Researcher: An arginine stands out at this site, on a strand leading into a short loop. The target is a MaoC-like domain-containing protein from Oomycota, possibly just one domain of it: MSLPVGAIPALDVDAHVTHTFSLADTTRFAALNGDSNPIHTDVAFALAAGHPAPIVQGMLSASLFATIFGKTIPGAVYVAQAFRWRQPLLVDEAVTASIRVVRLRKRFVDCETICRKTATGEVVIEGQATVLLPKPTTTTD

The starting binder is an antibody Fv: VH: QVQLQQSGPELVRPGASVKMSCKASGYDFTDYAMHWVKQRPGQALEWIGMILPNNGRTTLNQKFRGKATLNVDKSSNTAYMQLSSLTSEDSAVYYCARFGSDSAYWGQGTTLTVSS VL: DIQMTQSPASLSASVGETVTITCRASENIYKGLTWYQQKQGKSPQLLVYNANNLAEGVPSRFSGSGSGTQFSLKINSLQPEDFGGYFCQHALLDPVTFGGGTKLEVK

Predicted structure:
């Protein structure tokens, strides 16, 4: 279950978002940051390279964790993130990004972060993040 | 080796409920969704829904909302499906399945017969 | 939801013949199509993944082709064990959906 906008996370609470990145999205991301590797934006190239579809940029799929934090804790600041990609995510393949609060240290919130293919449950990204809560809140320490 | 072992056949009365199981082995149970699929005799496969074992989150086909309830027990690597308010239309073979990008594993099926 | 239209619904053929079963997706699914075989009274078995890759242990007389919205499963020189049901599935996009199936019967 997603956390309400403006909610302050508590221990063991999790939040998620489901999203689908289209070829238009990977093309926009390539225009935005310059990651124009044709496996992300060119269908014929991706299929010729042996992929069943173009591959979403790994950092684009990982950006969904920031979406969760921004929606659930407006004003939170990303402090740290470590993760690895376990497998590629394909264009038009639904992905569900989730976070789970595992520790509260005053204004720091430590979370597990995971992306899974929505249809199969296969892990795409696994890792952990720390965010800094905005000041002041009466429910987060 | 990936294996999905389903519970045995069920013969039940209309209006009753039934709970069937799917025990997984040979892989990390929490790395994949467990899917459930219905097949009436001579008919196509019909997706019921799926459950994520790590947190119990489910997605159901709208047709089966109120009919099917999915659960998991992570300690035994077992997924469960309960079907309620049974009618003759629920008589079918029910499969659990694990789908991946380059793989698919199916249980052997549980035959449910709803008869007075 | 992506609809999978499979044809024919039934097909009669003799041992030694070559048959083709088709599957059409309502939207572009690239190569994200899976083929299953299902023998009478048995669970489905994976034949082809990603449109044209044979699953391990599948005889080379089976082949899959296509991309986008049009896909085919071809069985060269039918053997007695090839009669039964065949289904396509998209596993890439949206909730899982299956084609309506093809029943391959001996003539």
């Amino acid at each position: 279950m997603s956390l309400p906008v403006g909610a302050i996370p508590a221990l063991d609470v999790d939040a998620h978002v489901t999203h689908t990145f289209s070829l238009a999205d990977t093309t926009r991301f390539a225009a935005l940051n310059g990651d124009s590797n044709p496996i992300h934006t060119d269908v014929a190239f991706a299929l010729a390279a042996g992929h069943p579809a173009p591959i979403v940029q790994g950092m684009l799929s990982a950006s969904l964790f920031a979406t969760i934090f921004g929606k659930t804790i407006p004003g939170a600041v990303y402090v740290a993130q470590a993760f690895r990609w376990r497998q590629p995510l394909l264009v038009d393949e639904a992905v569900t990004a989730s976070i789970r609060v595992v520790r509260l240290r005053k204004r720091f919130v430590d979370c597990e972060t995971i992306c899974r293919k929505t249809a199969t449950g296969e892990v795409v990204i696994e890792g952990q993040a720390t965010v800094l809560l905005p000041k002041p809140t009466t429910t987060t320490d | 080796q990936v294996q999905l072992q389903q519970s045995g056949p069920e013969l039940v009365r209309p209006g009753a409920s039934v709970k069937m199981s799917c025990k997984a082995s040979g892989y990390d149970f929490t790395d994949y969704a467990m899917h459930w699929v219905k097949q009436r005799p001579g008919q196509a496969l019909e997706w019921i829904g799926m459950i994520l074992p790590n947190n119990g989150r489910t997605t159901l086909n709208q047709k089966f909302r109120g009919k099917a309830t999915l659960n998991v027990d992570k300690s035994s690597n077992t997924a469960y499906m309960q079907l309620s308010s049974l009618t003759s239309e629920d008589s079918a073979v029910y499969y659990c399945a694990r789908f991946g990008s380059d793989s698919a594993y199916w249980g052997q099926g549980t035959t449910l017969t709803v008869s007075s | 939801d992506i609809q999978m239209t499979q044809s024919p619904a039934s097909l009669s053929a003799s041992v030694g013949e070559t048959v083709t079963i088709t599957c059409r997706a309502s939207e572009n699914i690239y190569k994200g199509l899976t083929w299953y075989q299902q023998k009478q009274g048995k669970s489905p078995q994976l034949l082809v993944y990603n449109a044209n890759n044979l699953a391990e242990g599948v005889p080379s007389r089976f082949s899959g082709s296509g991309s986008g919205t049009q896909f085919s499963l071809k069985i060269n020189s039918l053997q007695p064990e090839d009669f039964g049901g065949y289904f396509c599935q998209h596993a890439l996009l949206d909730p899982v959906t299956f084609g309506g199936g093809t029943k391959l019967e001996v003539k």

Where does it sit?

Modeller: Measured binding does not enter into this, as every structure and effect is a prediction. Numbering is sequential along each chain. The heavy chain covers that arginine, target Arg116, and the Thr118 to Glu122 loop. The light chain lies against the target around Pro52 and Leu90 to Glu93. Each mutant is compared with the template, the best design so far.

Researcher: What happens with heavy R57K and light K31N together?

Modeller: They are predicted to impair binding severely. In the template, heavy Arg57 in CDR-H2 stacks and hydrogen-bonds with target His16, while light Lys31 in CDR-L1 rests on Leu47 and Pro52. The mutant has no reliable placement. Losing the flat guanidinium or lysine's long hydrocarbon stem could matter, but the two cannot be separated.

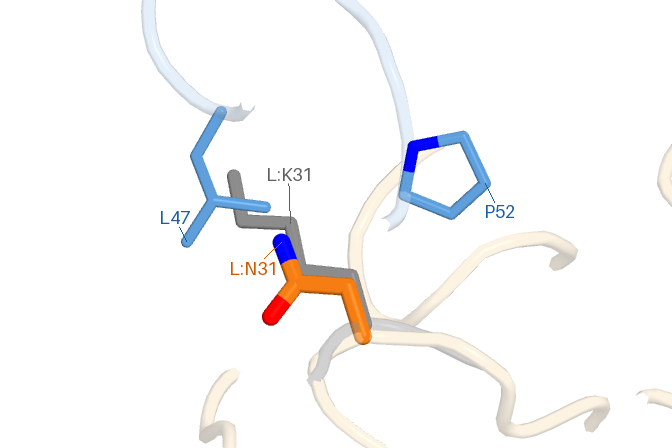
Light K31N beside target Leu47 and Pro52, with the old side chain gray, the new one orange and target residues blue. Dashes in these pictures mark polar contacts in a single prediction; the discussion ignores those that don't recur across predictions.

Researcher: And heavy T30S, in CDR-H1?

Modeller: Predicted binding is essentially unchanged. This residue hydrogen-bonds to target Arg116 through its backbone, which serine does equally well. Heavy Asp31 also comes near the like-charged target Glu126. The template keeps threonine.

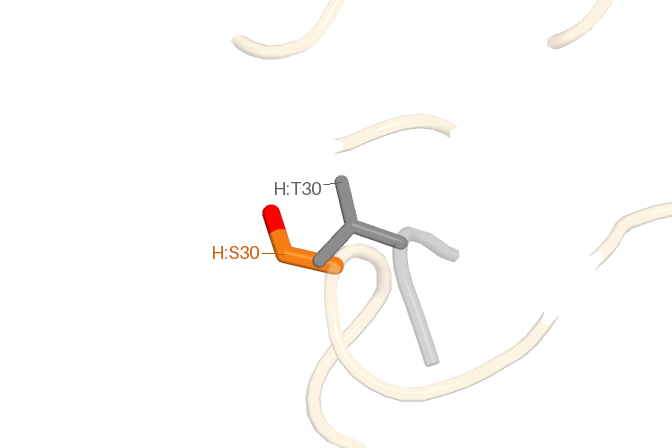
Heavy T30S, with no target residue near enough to draw.

Researcher: What about heavy N54D, in CDR-H2?

Modeller: That replacement is predicted to improve binding. Asn54 only grazes target Arg116, whereas the similarly sized, negative aspartate forms a salt bridge with it. This apparently outweighs losing the hydrogen bond from heavy Arg57 to target His16. Asp54 enters the template.

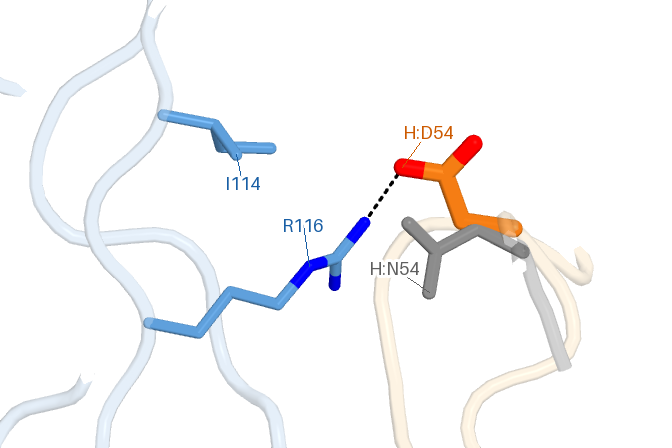
Heavy N54D with target Ile114 and Arg116.

Researcher: How does heavy L52F/G100N fare?

Modeller: The pair is predicted to impair binding greatly. Phe52 in CDR-H2 keeps leucine's contact with target Arg116 and reaches Gly121. Asn100 in CDR-H3 presses on Glu122, which glycine hardly touched. Heavy Met50 and Ser101 gain contacts too, so the contacts alone do not explain the decline. Added bulk beside the target loop may cause strain.

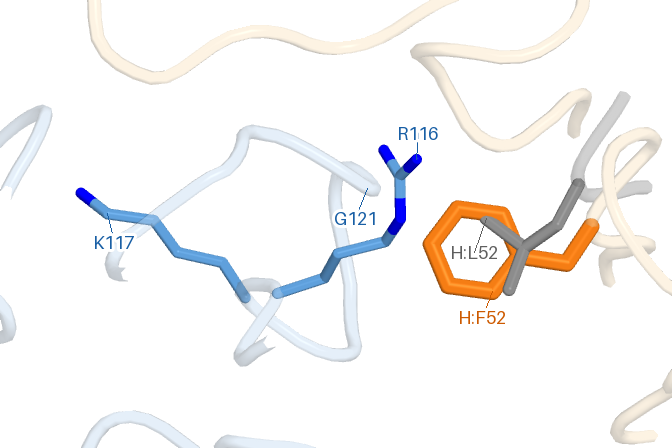
Heavy L52F with target Arg116, Lys117 and Gly121.

Researcher: What comes of light Y30K/D94M?

Modeller: This mutant is predicted to impair binding sharply, and its position is uncertain. Light Tyr30 in CDR-L1 normally nestles among target Val43, Ala53, Pro54, Val91 and Asp92, hydrogen-bonding to the aspartate. Light Asp94 in CDR-L3 merely brushes Thr118 and Ala119. Lysine in place of the ring on that largely nonpolar patch is the likelier cause, though it is not isolated.

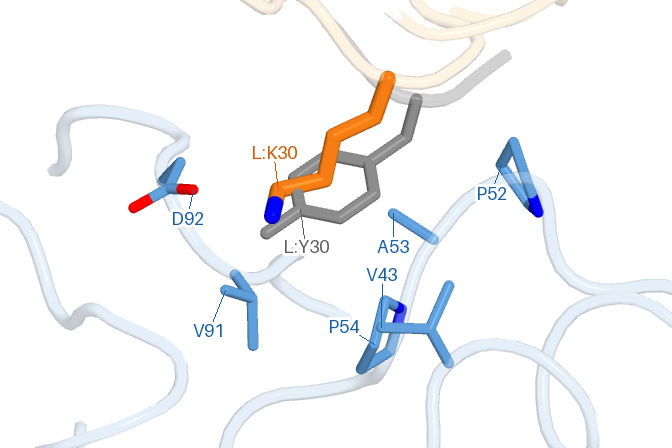
Light Y30K overlaid on the template's pose, with target Val43, Ala53, Pro54, Val91 and Asp92.

Researcher: Suppose heavy H35F is combined with light L92H.

Modeller: Binding is predicted to stay about level. Phe35 in CDR-H1 lies against target Thr120, which histidine scarcely reaches in this template. His92 in CDR-L3 trades leucine's contact with Glu93 for one with Leu90 and a hydrogen bond to the Val91 backbone. These contacts bring no net benefit, and neither replacement is kept.

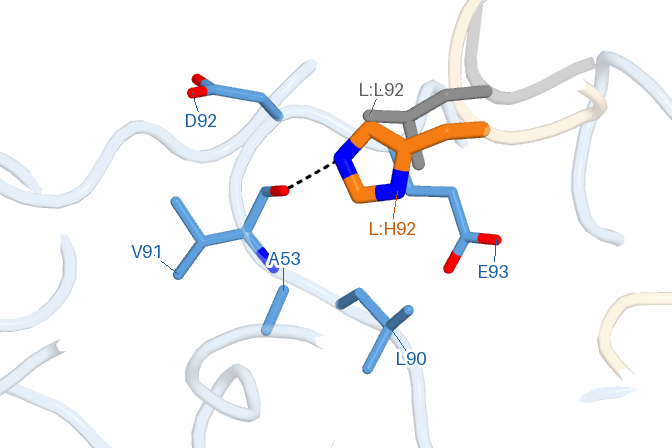
Light L92H with target Leu90, Val91, Asp92 and Glu93.

Researcher: What does light K31W do?

Modeller: It makes little difference to predicted binding. Tryptophan spreads over target Pro52, Ala53, Leu90 and Asp92, but gives up Leu47 and the backbone hydrogen bond to Pro52. Neighbouring light Tyr30 loses Val43, Ala53 and Pro54, so one ring seems to gain at the other's expense. Lysine stays.

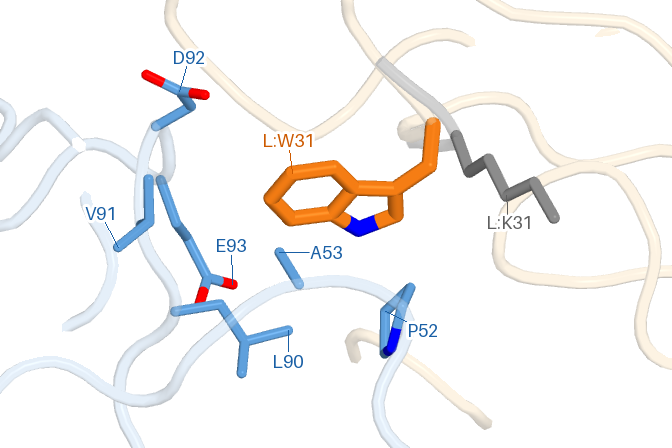
Light K31W, with the template overlaid on the mutant's pose, near target Pro52, Ala53, Leu90 and Asp92.

Researcher: And heavy G100K?

Modeller: Lysine there is predicted to impair binding. It lies against target Glu122 but forms no salt bridge, despite the opposite charges. Together with the Asn100 mutant, this suggests that the position needs glycine's small size or backbone freedom.

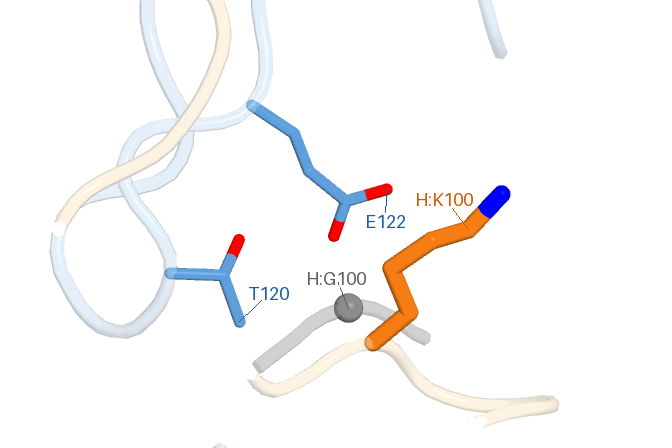
Heavy G100K with target Thr120 and Glu122.

Researcher: What about light L93G/P95R, both in CDR-L3?

Modeller: Together they are predicted to improve binding greatly. Their own contacts do not explain it: position 93 only skims the target around Ala94 and Ala119, before and after, and position 95 has no lasting contact. Elsewhere, heavy Met50 settles on target Thr118 and Ala119, and heavy Asp54 against Arg116. Hydrogen bonds from heavy Asp31 to Arg116 and light Tyr30 to Asp92 disappear. A reshaped CDR-L3 may seat the heavy chain better. Both replacements join the template.

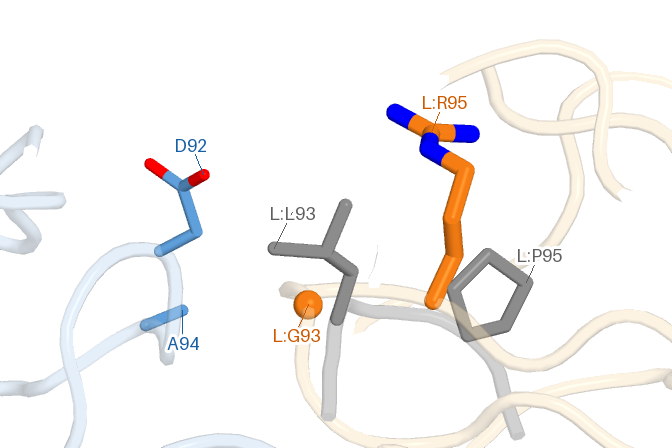
Light L93G/P95R with target Asp92 and Ala94.

Researcher: On that template, how does heavy D31G with light G93I do?

Modeller: It is predicted to impair binding drastically, and no dependable arrangement emerges. Heavy Asp31 in CDR-H1 only lightly touches target Arg116 and the following loop here, although glycine could loosen CDR-H1. Branched isoleucine might instead crowd target Ala94, Thr118 and Ala119. Either could be responsible.

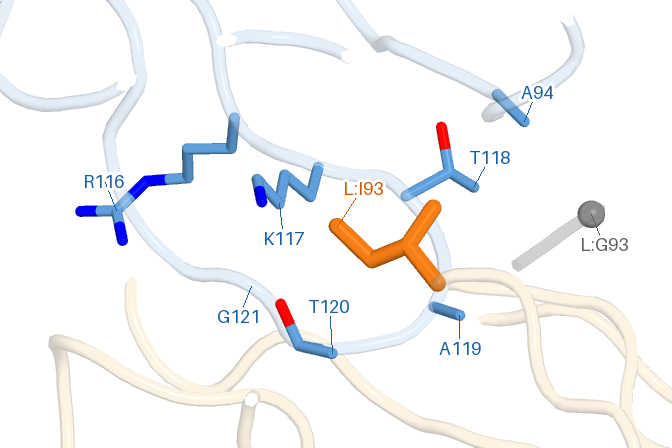
Light G93I overlaid on the template's pose, with target Ala94, Thr118 and Ala119.

Researcher: And reverting with heavy D54N and light G93L?

Modeller: That is predicted to impair binding badly, with no trustworthy pose. Asparagine cannot make the salt bridge to target Arg116, and leucine restores bulk near Ala119. This mutant is simply the starting design plus light P95R, so Arg95 appears insufficient alone and may need Gly93 beside it.

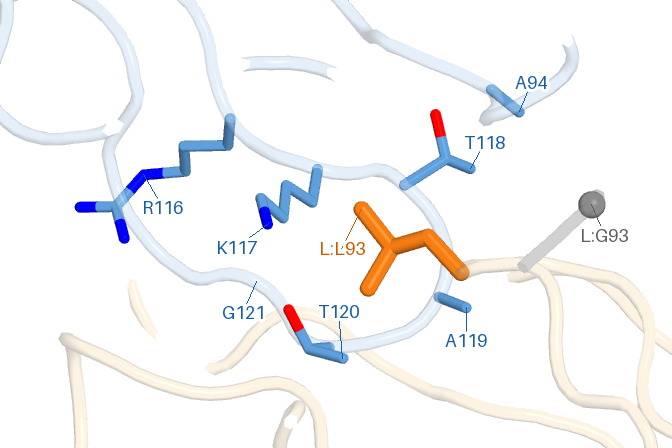
Light G93L overlaid on the template's pose, with target Ala94, Thr118 and Ala119.

Researcher: What is the effect of heavy M50L/L52T, in CDR-H2?

Modeller: Predicted binding hardly moves. Leu50 draws back from target Thr118 and Ala119, and Thr52 from Arg116. Close packing by these side chains therefore seems dispensable, but the shorter ones offer no advantage and the template stands.

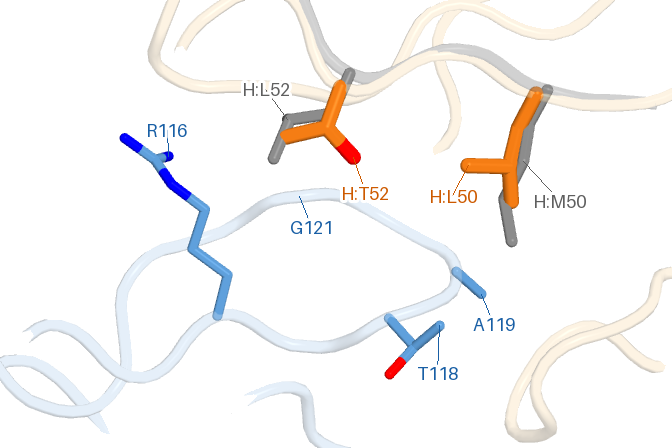
Heavy M50L/L52T with target Arg116, Thr118 and Ala119.

Researcher: How about light K31D/N50Q?

Modeller: These are predicted to impair binding profoundly, leaving the placement unresolved. In the template, light Lys31 and Asn50, from CDR-L2, both lean on target Pro52, and the lysine also reaches Leu47. Short, polar side chains at 31 may cover this nonpolar surface poorly, which fits the asparagine and tryptophan results. Both short replacements came with another change, however.

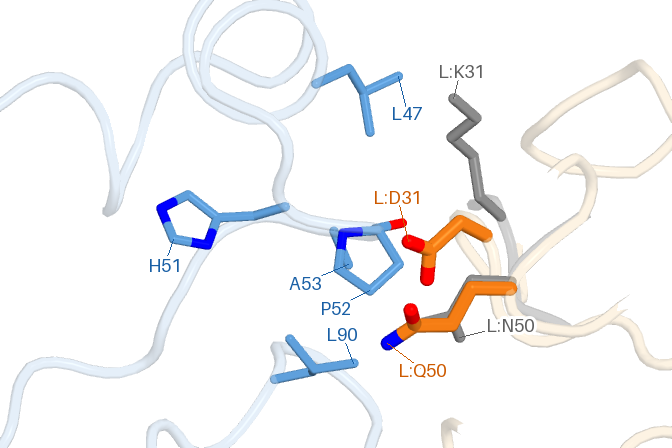
Light K31D/N50Q overlaid on the template's pose, with target Leu47, Pro52 and Ala53.

Researcher: And heavy Y32Q/A33W, in CDR-H1?

Modeller: This pair is predicted to impair binding steeply, and the complex cannot be modelled reliably. Heavy Tyr32 normally lies on target Glu122, while Ala33 sits against Thr120 with a hydrogen bond between their backbones. Tryptophan probably cannot fit at such close range, though losing the tyrosine ring may contribute.

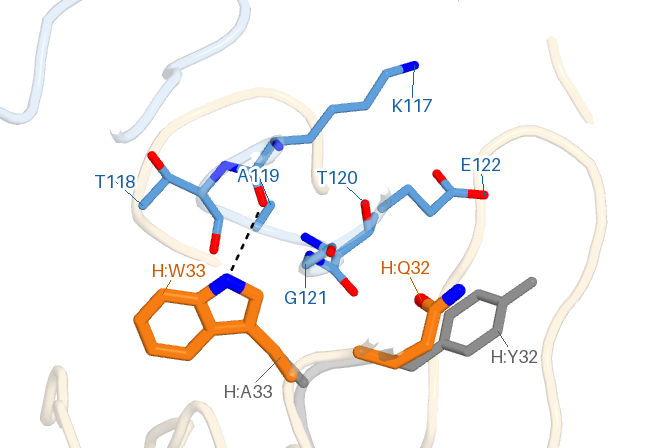
Heavy Y32Q/A33W with target Ala119, Thr120, Gly121 and Glu122.

Researcher: What follows from heavy H35Q with light D94P?

Modeller: The combination is predicted to improve binding. Gln35 keeps histidine's hydrogen bond to the backbone of target Ala119, with less packing. Pro94, like aspartate, only brushes the target, but may stiffen CDR-L3. Heavy Asp31 regains the starting design's salt bridge to target Arg86, and light Tyr30 its hydrogen bond to Asp92, while heavy Met50, Asp54 and Ser101 each shed some contact. The credit cannot be divided, and both replacements are kept.

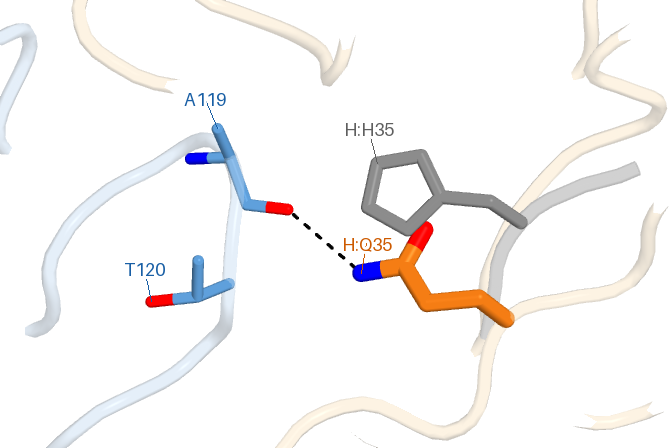
Heavy H35Q with target Ala119 and Thr120.

Researcher: Which design is best overall?

Modeller: That last mutant, with heavy H35Q/N54D and light L93G/D94P/P95R. Its interface is confidently modelled, and it is predicted to bind far better than the start. Its sequence is: VH: QVQLQQSGPELVRPGASVKMSCKASGYDFTDYAMQWVKQRPGQALEWIGMILPDNGRTTLNQKFRGKATLNVDKSSNTAYMQLSSLTSEDSAVYYCARFGSDSAYWGQGTTLTVSS VL: DIQMTQSPASLSASVGETVTITCRASENIYKGLTWYQQKQGKSPQLLVYNANNLAEGVPSRFSGSGSGTQFSLKINSLQPEDFGGYFCQHALGPRVTFGGGTKLEVK

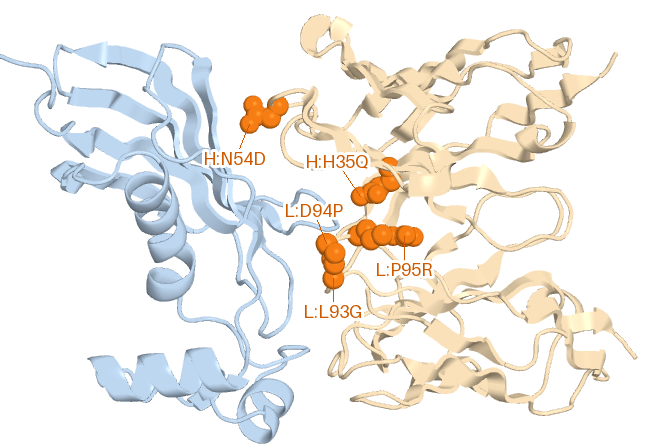
The final complex, with the target pale blue, the binder pale orange and side chains that differ from the start as orange spheres.

Researcher: So what does this target want from a binder?

Modeller: The predictions favor an acid at heavy 54 facing target Arg116, the clearest single gain. In the best model, heavy Asp31 also pairs with target Arg86, and heavy Arg57 with Asp14 while resting on His16. The target's Ala119 to Glu122 loop is held by hydrogen bonds from heavy Ala33, Gln35 and Ser101, with Tyr32 alongside. Small residues at heavy 33 and 100 appear to suit that close approach.

On the light side, they favor a ring at 30 for the nonpolar patch, a side chain at 31 long enough to cover target Pro52, and Gly93, Pro94 and Arg95 together in CDR-L3. Much of this rests on paired replacements. It appears best to avoid bulk against the target loop or at light 93 beside Arg95, and short polar residues at light 31. Extra contacts alone are no reason to expect stronger binding.